Side-chain swaps in a minibinder against a bacterial cupin

The binder covered a largely hydrophobic face of the strands of a cupin from the Terrabacteria group, along with the loops around it, which carry several charged residues. The binder had 75 residues, and its interface came mainly from two helices, a strand and the adjoining loop.

Target sequence: MTEKPDVDLDNLAPIGSKILFENDLVRIWEVYLEPGEHQGFHHHTNPYVVVAVDGGDNKITSIDGTERLTEEPPGHIVYQDRGQIHNLQNIGETHYRNRLIEIKVPTSKGVEGNGKGD

Starting binder sequence: SFPRILGREQVRGLGGLYIRIFDVSDAIIDRLVDQIIEDERAKGELTPEEERRLSSALKEVLKFIAEDVMASRRQ

Backbone model:
């Protein structure tokens, strides 16, 4: 474990391995990792849902260097707010596959939340 | 008990709410989506129309993904 990884914020990895579907509301990724493989440090700029399809054991390393281990059997579901910059590594013995659903915020909302009285 | 497995308190701008669901039945998916919409509404980022469309989309997507999960479990 490093105290703080040296991450190039101008050269981040994609959130997943490939985009399966996208419209104005959602973007759906597959994340696929062979044993030992890293997704690379990436930035979640939207809230998202992750569903494990072929489950696995993973390590998540946050940008501040903290690490956590996760066990994701098939059907394991996580819903997370946006903002994290982290890396995902498959530390298991079999491939890992999920479906990751980004919840897109329409750009027509502008640069502020509710300016009139939220 | 059941509401506690669907969520934890969410700190604005920090980590997220996470949920562990191993049974991807329609009823559980519907409740998960309802919780997600409630959380997104609390952030003030969605209009009522966007909520309706997003809720419907998430329910369809998650039910479709549940087929992949079931296929994986049969392997």
């Amino acid at each position: 474990m490093t105290e703080k990884p040296d991450v190039d914020l101008d050269n981040l990895a994609p959130i997943g391995s490939k985009i399966l579907f996208e419209n104005d509301l959602v973007r759906i990724w597959e994340v696929y990792l062979e044993p030992g493989e890293h997704q690379g440090f990436h930035h979640h700029t939207n809230p998202y849902v992750v569903v494990a399809v072929d489950g696995g054991d993973n390590k998540i390393t946050s940008i501040d260097g903290t690490e956590r281990l996760t066990e994701e059997p098939p059907g394991h579901i996580v819903y997370q707010d946006r903002g994290q910059i982290h890396n995902l590594q498959n530390i298991g013995e079999t491939h890992y596959r999920n479906r990751l659903i980004e919840i897109k915020v329409p750009t027509s909302k502008g640069v502020e939340g509710n300016g009139k009285g939220d | 008990s059941f509401p506690r497995i669907l969520g934890r308190e969410q700190v604005r701008g920090l980590g997220g709410l996470y949920i562990r669901i191993f049974d991807v039945s329609d009823a559980i998916i519907d409740r998960l989506v309802d919780q997600i919409i409630e959380d997104e509404r609390a952030k003030g980022e969605l209009t009522p129309e966007e909520e309706r469309r997003l809720s419907s989309a998430l329910k369809e997507v998650l039910k479709f993904i549940a087929e992949d999960v079931m296929a994986s479990r049969r392997q």

All structures and binding outcomes here were computed, and none was measured. Each step made one or more swaps in the binder and was compared with the parent, the best design up to that point.

Carrying isoleucine 36 to methionine, glutamate 45 to tryptophan and aspartate 68 to leucine, the binder was predicted to bind far worse than the parent. Met36 kept target Tyr79 and added Val49, while Trp45 rested against target Val105 and Lys109. Leu68 reached target Val53 but gave up the salt bridge to Arg99, plausibly the costliest change.

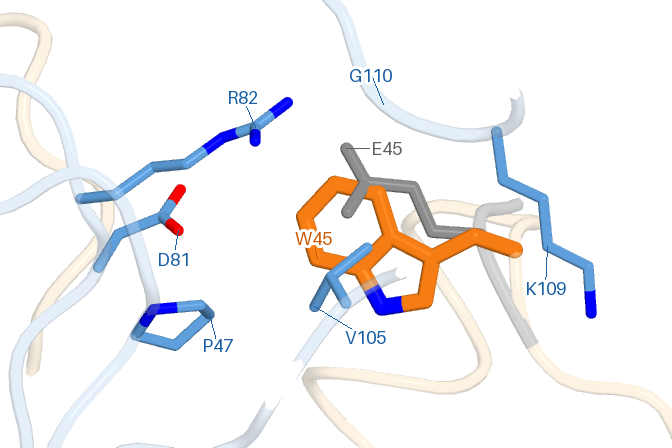
Glutamate 45 to tryptophan near target Arg82, Val105 and Lys109, with the old side chain gray, the new one orange and target residues blue. Only one of the repeated predictions is pictured each time, with dashes for its possible hydrogen bonds; the text follows the consensus of the predictions, so the two can differ.

Swapping glutamine 10 to arginine, isoleucine 21 to threonine and isoleucine 65 to glycine yielded a much weaker predicted grip. Arg10 made no lasting contact, and Thr21 lost the packing against target Ile77. Gly65 abandoned target Val51, Arg99 and Ile101; glycine also tends to destabilize helices, which may have added to the loss.

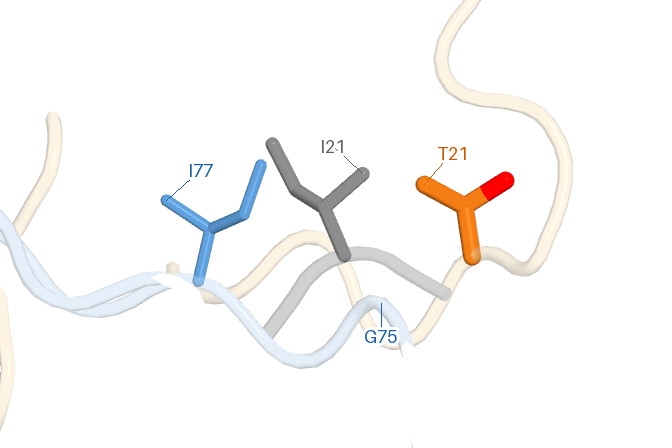
Isoleucine 21 to threonine beside target Gly75 and Ile77.

The variant with glutamine 10 to tyrosine, leucine 14 to arginine and arginine 20 to serine engaged the target about as strongly as the parent in the prediction, and was not kept. Tyr10 stayed clear of the target and Arg14 only grazed its Gln84. Ser20 loosened the contact with target His76, while binder Leu17 gained a backbone hydrogen bond to target Tyr79.

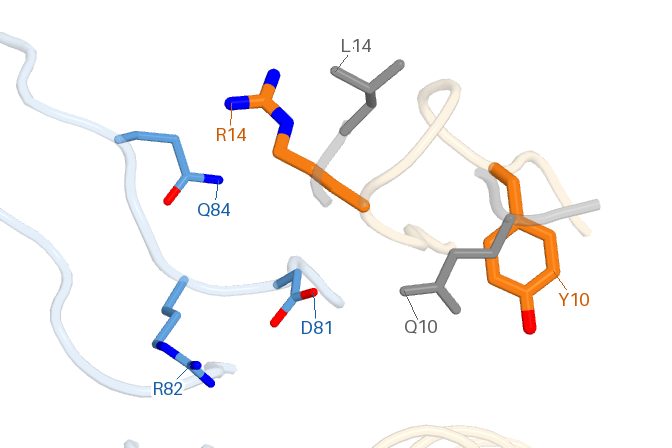
Leucine 14 to arginine and glutamine 10 to tyrosine near target Asp81, Arg82 and Gln84, with the old binder overlaid on the new pose.

With leucine 14 to valine, leucine 32 to glutamate and aspartate 68 to asparagine, predicted binding was far worse. Position 14 remained out of contact. Glu32 left target Ile77, a poor partner for a charge, neutral Asn68 lost the bridge to target Arg99, and the binder shifted. Either loss could have been responsible.

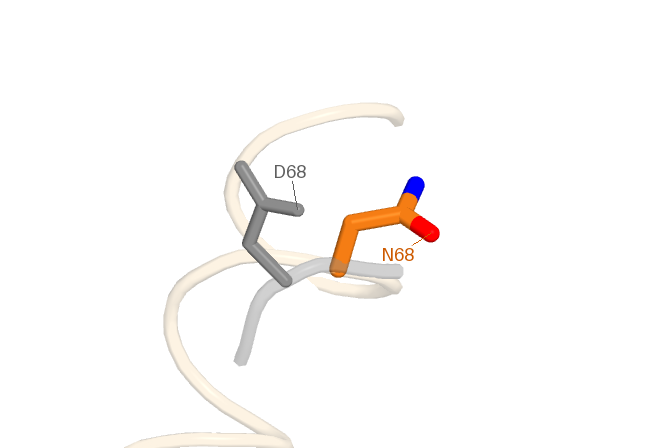
Aspartate 68 to asparagine, with the old binder overlaid on the new pose and no target residue near enough to draw.

Glycine 15 to serine, arginine 53 to glutamate and isoleucine 65 to alanine yielded a binder expected to grip about as firmly as the parent, which was retained. Ser15 made no steady contact, and Glu53 lost the salt bridge to target Asp24. Ala65 still reached target Val51 and Arg99, suggesting that a small, helix-friendly side chain could serve here.

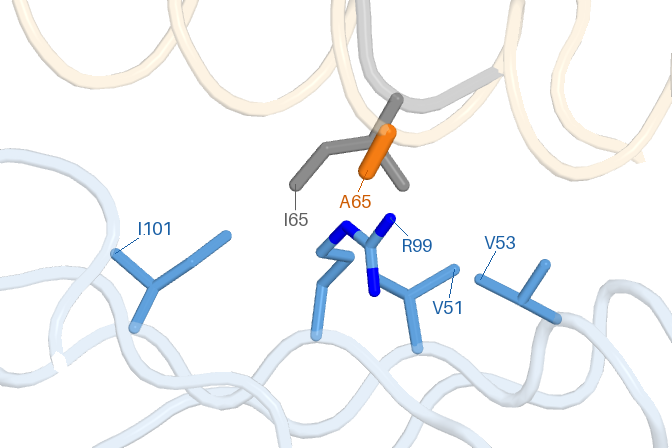
Isoleucine 65 to alanine among target Val51, Val53, Arg99 and Ile101.

The variant with leucine 14 to phenylalanine, leucine 17 to alanine and isoleucine 21 to glutamate roughly matched the parent's predicted engagement and did not replace it. Phe14 found no partner, Ala17 traded target Tyr79 for Gln80, and Glu21 left target Ile77. That tolerance made glycine 65 a likelier cause of the earlier loss than threonine 21.

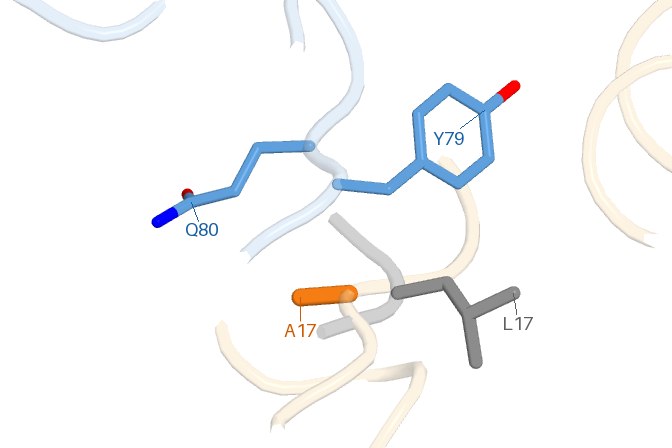
Leucine 17 to alanine beside target Tyr79 and Gln80.

Carrying tyrosine 18 to glutamate, isoleucine 36 to methionine and aspartate 68 to lysine, the binder was modelled as binding far worse. Glu18 kept target Val78 and formed a salt bridge with the target's Arg68, and Met36 again touched target Val49 and Tyr79. Binder Lys68, however, matched the charge of target Arg99 and lost contact, while nearby helix contacts also fell away.

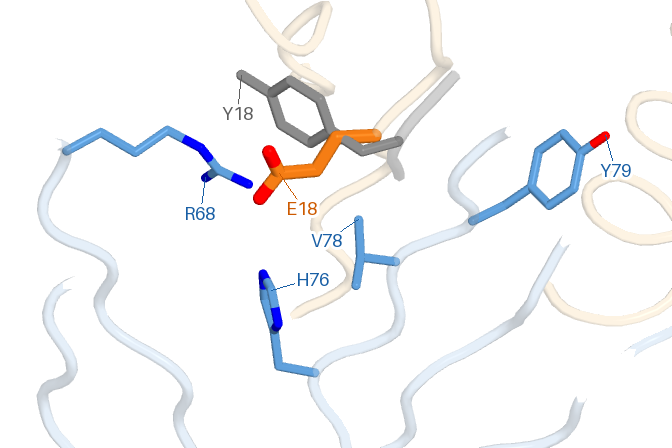
Tyrosine 18 to glutamate among target Arg68, His76, Val78 and Tyr79.

Glutamate 45 to leucine alone yielded about the same predicted grip, and the parent stayed. This loop position had only brushed target Arg82 and Val105, and the leucine only brushed Lys109, so little seemed to be gained or lost.

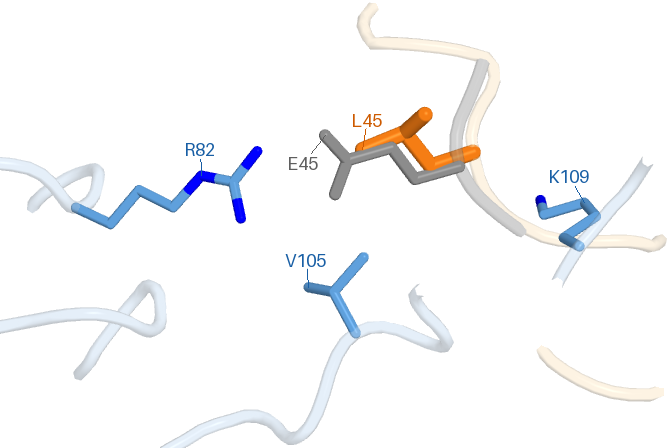
Glutamate 45 to leucine near target Arg82, Val105 and Lys109.

The isoleucine 36 to tyrosine variant was predicted to engage the target far less strongly. Ile36 had lain against target Tyr79, but the variant could not be placed reliably, leaving its contacts unknown. A bulky ring may not have fitted where the compact isoleucine did.

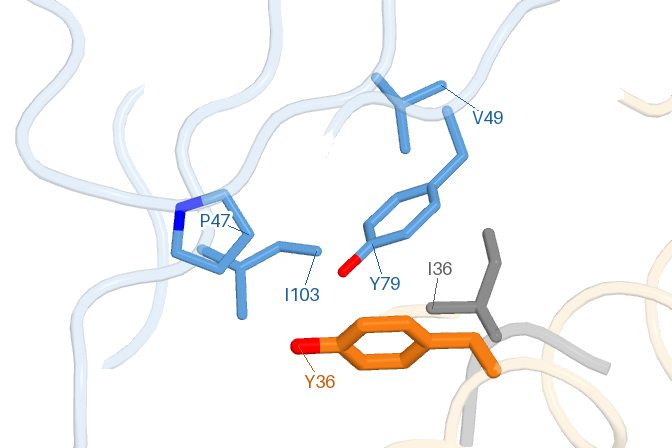
Isoleucine 36 to tyrosine with target Pro47, Val49, Tyr79 and Ile103.

With glycine 15 to glutamate, isoleucine 19 to valine and glutamate 45 to proline, the binder was predicted to bind worse than the parent. Glu15 skimmed target Tyr79 and Gln80, Val19 made a backbone hydrogen bond with target Ile77, and Pro45 lost its faint contacts. These changes did not explain the decline.

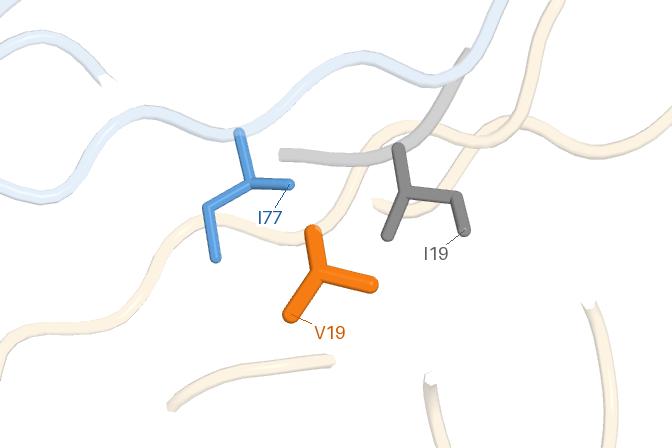
Isoleucine 19 to valine beside target Ile77.

Phenylalanine 22 to methionine, glycine 44 to arginine and aspartate 68 to tyrosine yielded a far looser computed grip. Met22 lost target Pro73, and Arg44 brought a positive charge close to target Arg82. Tyr68 lost the bridge to target Arg99, and binder Ser72 lost its hydrogen bonds to target Val53 and Asp54. Every replacement of Asp68 had accompanied a large loss, though none was tested alone.

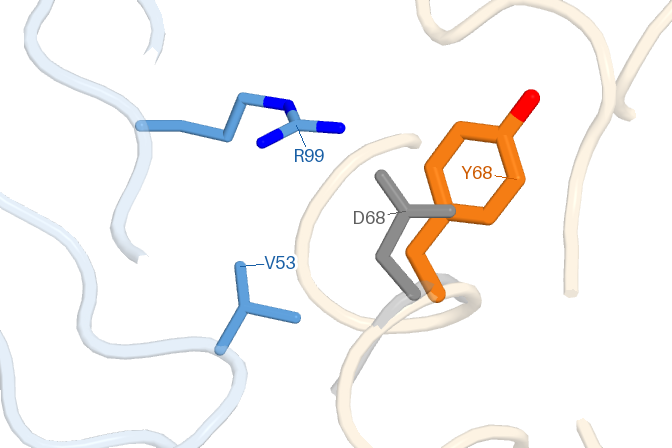
Aspartate 68 to tyrosine near target Val53 and Arg99.

The valine 61 to threonine variant was expected to engage the target about as strongly as the parent, and was not adopted. Threonine has nearly the shape of valine and kept the contacts with target Ile28 and Ile101, so shape apparently mattered more than the added hydroxyl.

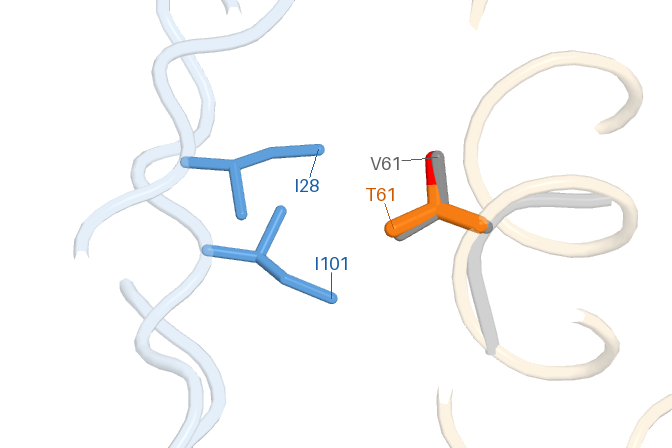
Valine 61 to threonine against target Ile28 and Ile101.

Carrying glycine 15 to methionine, isoleucine 36 to glutamate and glutamate 40 to glutamine, the binder bound far worse in the prediction. It took a different pose, with Met15 against target Val49 and neither Glu36 nor Gln40 holding the target. A charge at position 36 probably suited the nonpolar surface around target Tyr79 poorly.

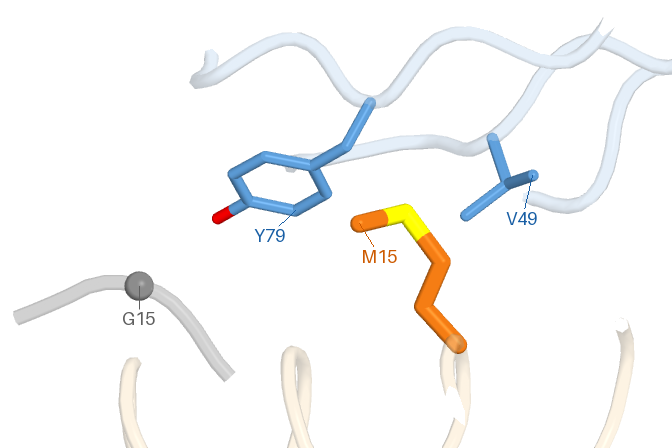
Glycine 15 to methionine near target Val49 and Tyr79, with the old binder overlaid on the new pose.

Glutamate 40 to glutamine, leucine 46 to asparagine and valine 69 to serine yielded a much weaker modelled grip and a shifted pose. Gln40 kept the hydrogen bond to target Tyr79 but lost Pro47, and Asn46 grazed target Pro106. Ser69 gave up most of the valine's contact with target Val53, Pro74 and Gly75, and binder Ser72 lost its hydrogen bonds, suggesting that this end of the second helix had loosened.

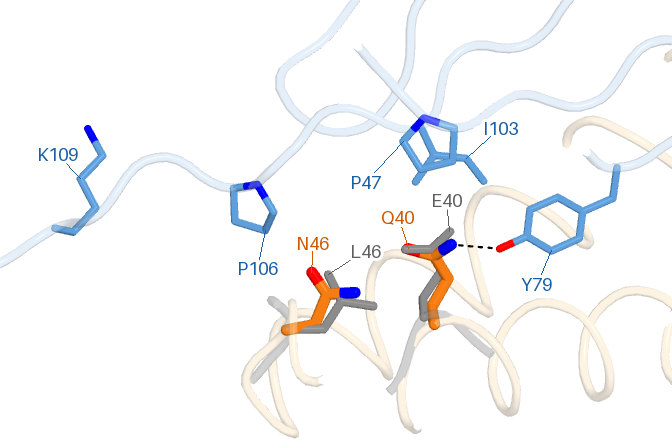
Glutamate 40 to glutamine and leucine 46 to asparagine near target Pro47, Tyr79, Ile103, Pro106 and Lys109.

The alanine 57 to leucine variant was predicted to engage the target more strongly, and became the parent. Alanine had scarcely reached target Leu25, whereas leucine lay against both Leu25 and Val26, probably filling spare hydrophobic space. Elsewhere, binder Tyr18 gained a hydrogen bond to target His76, and binder Leu58 lost target Ile103.

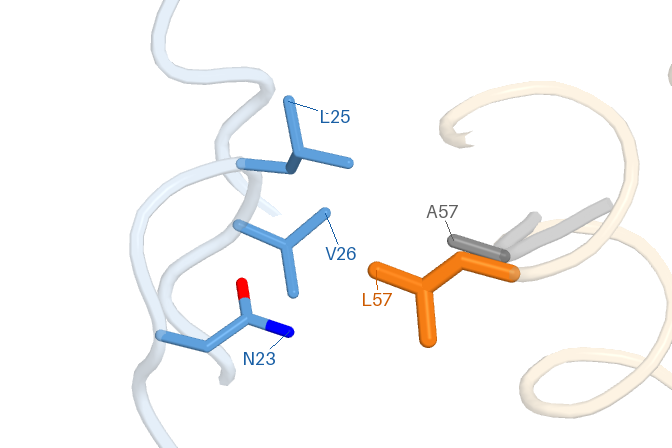
Alanine 57 to leucine beside target Asn23, Leu25 and Val26.

Carrying arginine 20 to alanine, glutamate 40 to leucine and glutamate 45 to leucine, the binder was predicted to bind better than this new parent, and replaced it. Ala20 exchanged contact with target His76 for a backbone hydrogen bond to Ile77. Leu40 kept target Pro47 and added Ile103; its hydrogen bond to target Tyr79 was gone, but binder Asp39 supplied one. Leu45 kept target Val105 and dropped a salt bridge that Glu45 had made with target Arg82 in this parent. Leu45 had been neutral alone on the starting design, so the nonpolar packing of Leu40 was a plausible, though unisolated, source of the gain.

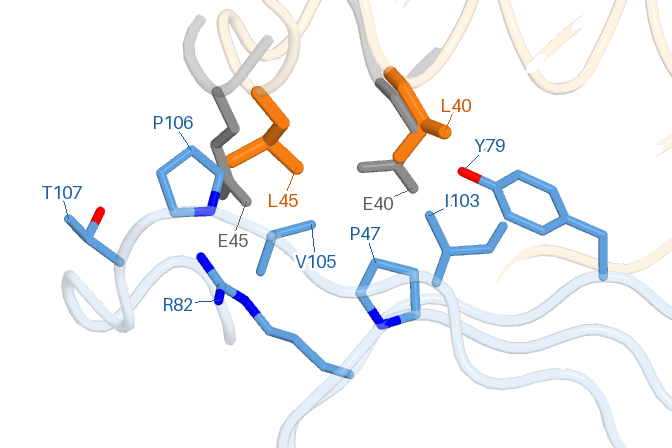
Glutamates 40 and 45 to leucine near target Pro47, Tyr79, Arg82, Ile103 and Val105.

Valine 24 to tryptophan, leucine 32 to glutamate and isoleucine 65 to alanine yielded a weaker predicted grip and a shifted pose, so the parent stood. Trp24 reached target Val51 and Ile77 in place of Gly75, Glu32 again lost target Ile77, and Ala65 kept only target Val51. Since Ala65 had been tolerated earlier, suspicion fell on Glu32 or the bulky Trp24.

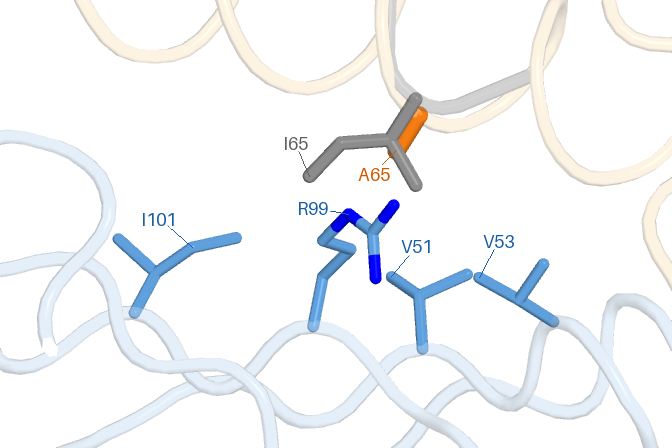
Isoleucine 65 to alanine among target Val51, Val53, Arg99 and Ile101.

The best design carried Ala20, Leu40, Leu45 and Leu57. It had a confidently modelled interface and was predicted to bind better than the start.

Final binder sequence: SFPRILGREQVRGLGGLYIAIFDVSDAIIDRLVDQIIEDLRAKGLLTPEEERRLSSLLKEVLKFIAEDVMASRRQ

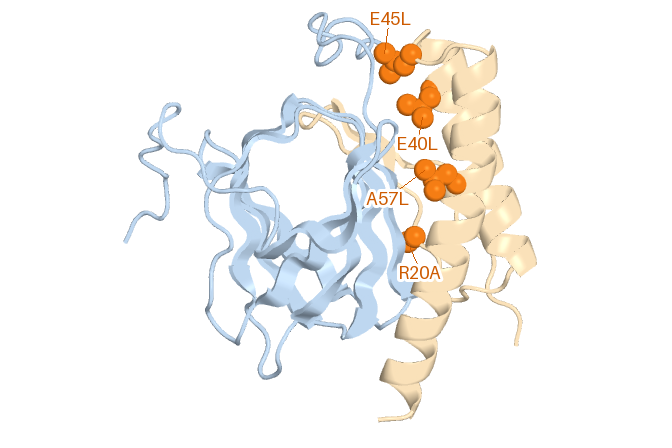
The final complex, with the target pale blue, the binder pale orange and side chains that differ from the start as orange spheres.

The predictions favored aliphatic side chains across the target's hydrophobic face. The clearest cases were binder Leu57 against target Leu25 and Val26, and binder Ile36 against target Tyr79. Evidence from combined swaps also supported Leu40 against target Pro47 and Ile103, Leu32 against target Ile77, and Val69 against target Val53 and Pro74. Among polar contacts, they favored binder Asp68 opposite target Arg99, with the hydrogen bonds of binder Ser72 intact. Binder position 61 accepted valine or threonine, position 65 accepted isoleucine or, in one combination, alanine, and positions 10, 14, 17, 21 and 53 tolerated some change. The predictions disfavored tyrosine at binder position 36 and, less certainly, glutamate at 32 or 36, glycine at 65, serine at 69 and removal of the negative charge at 68.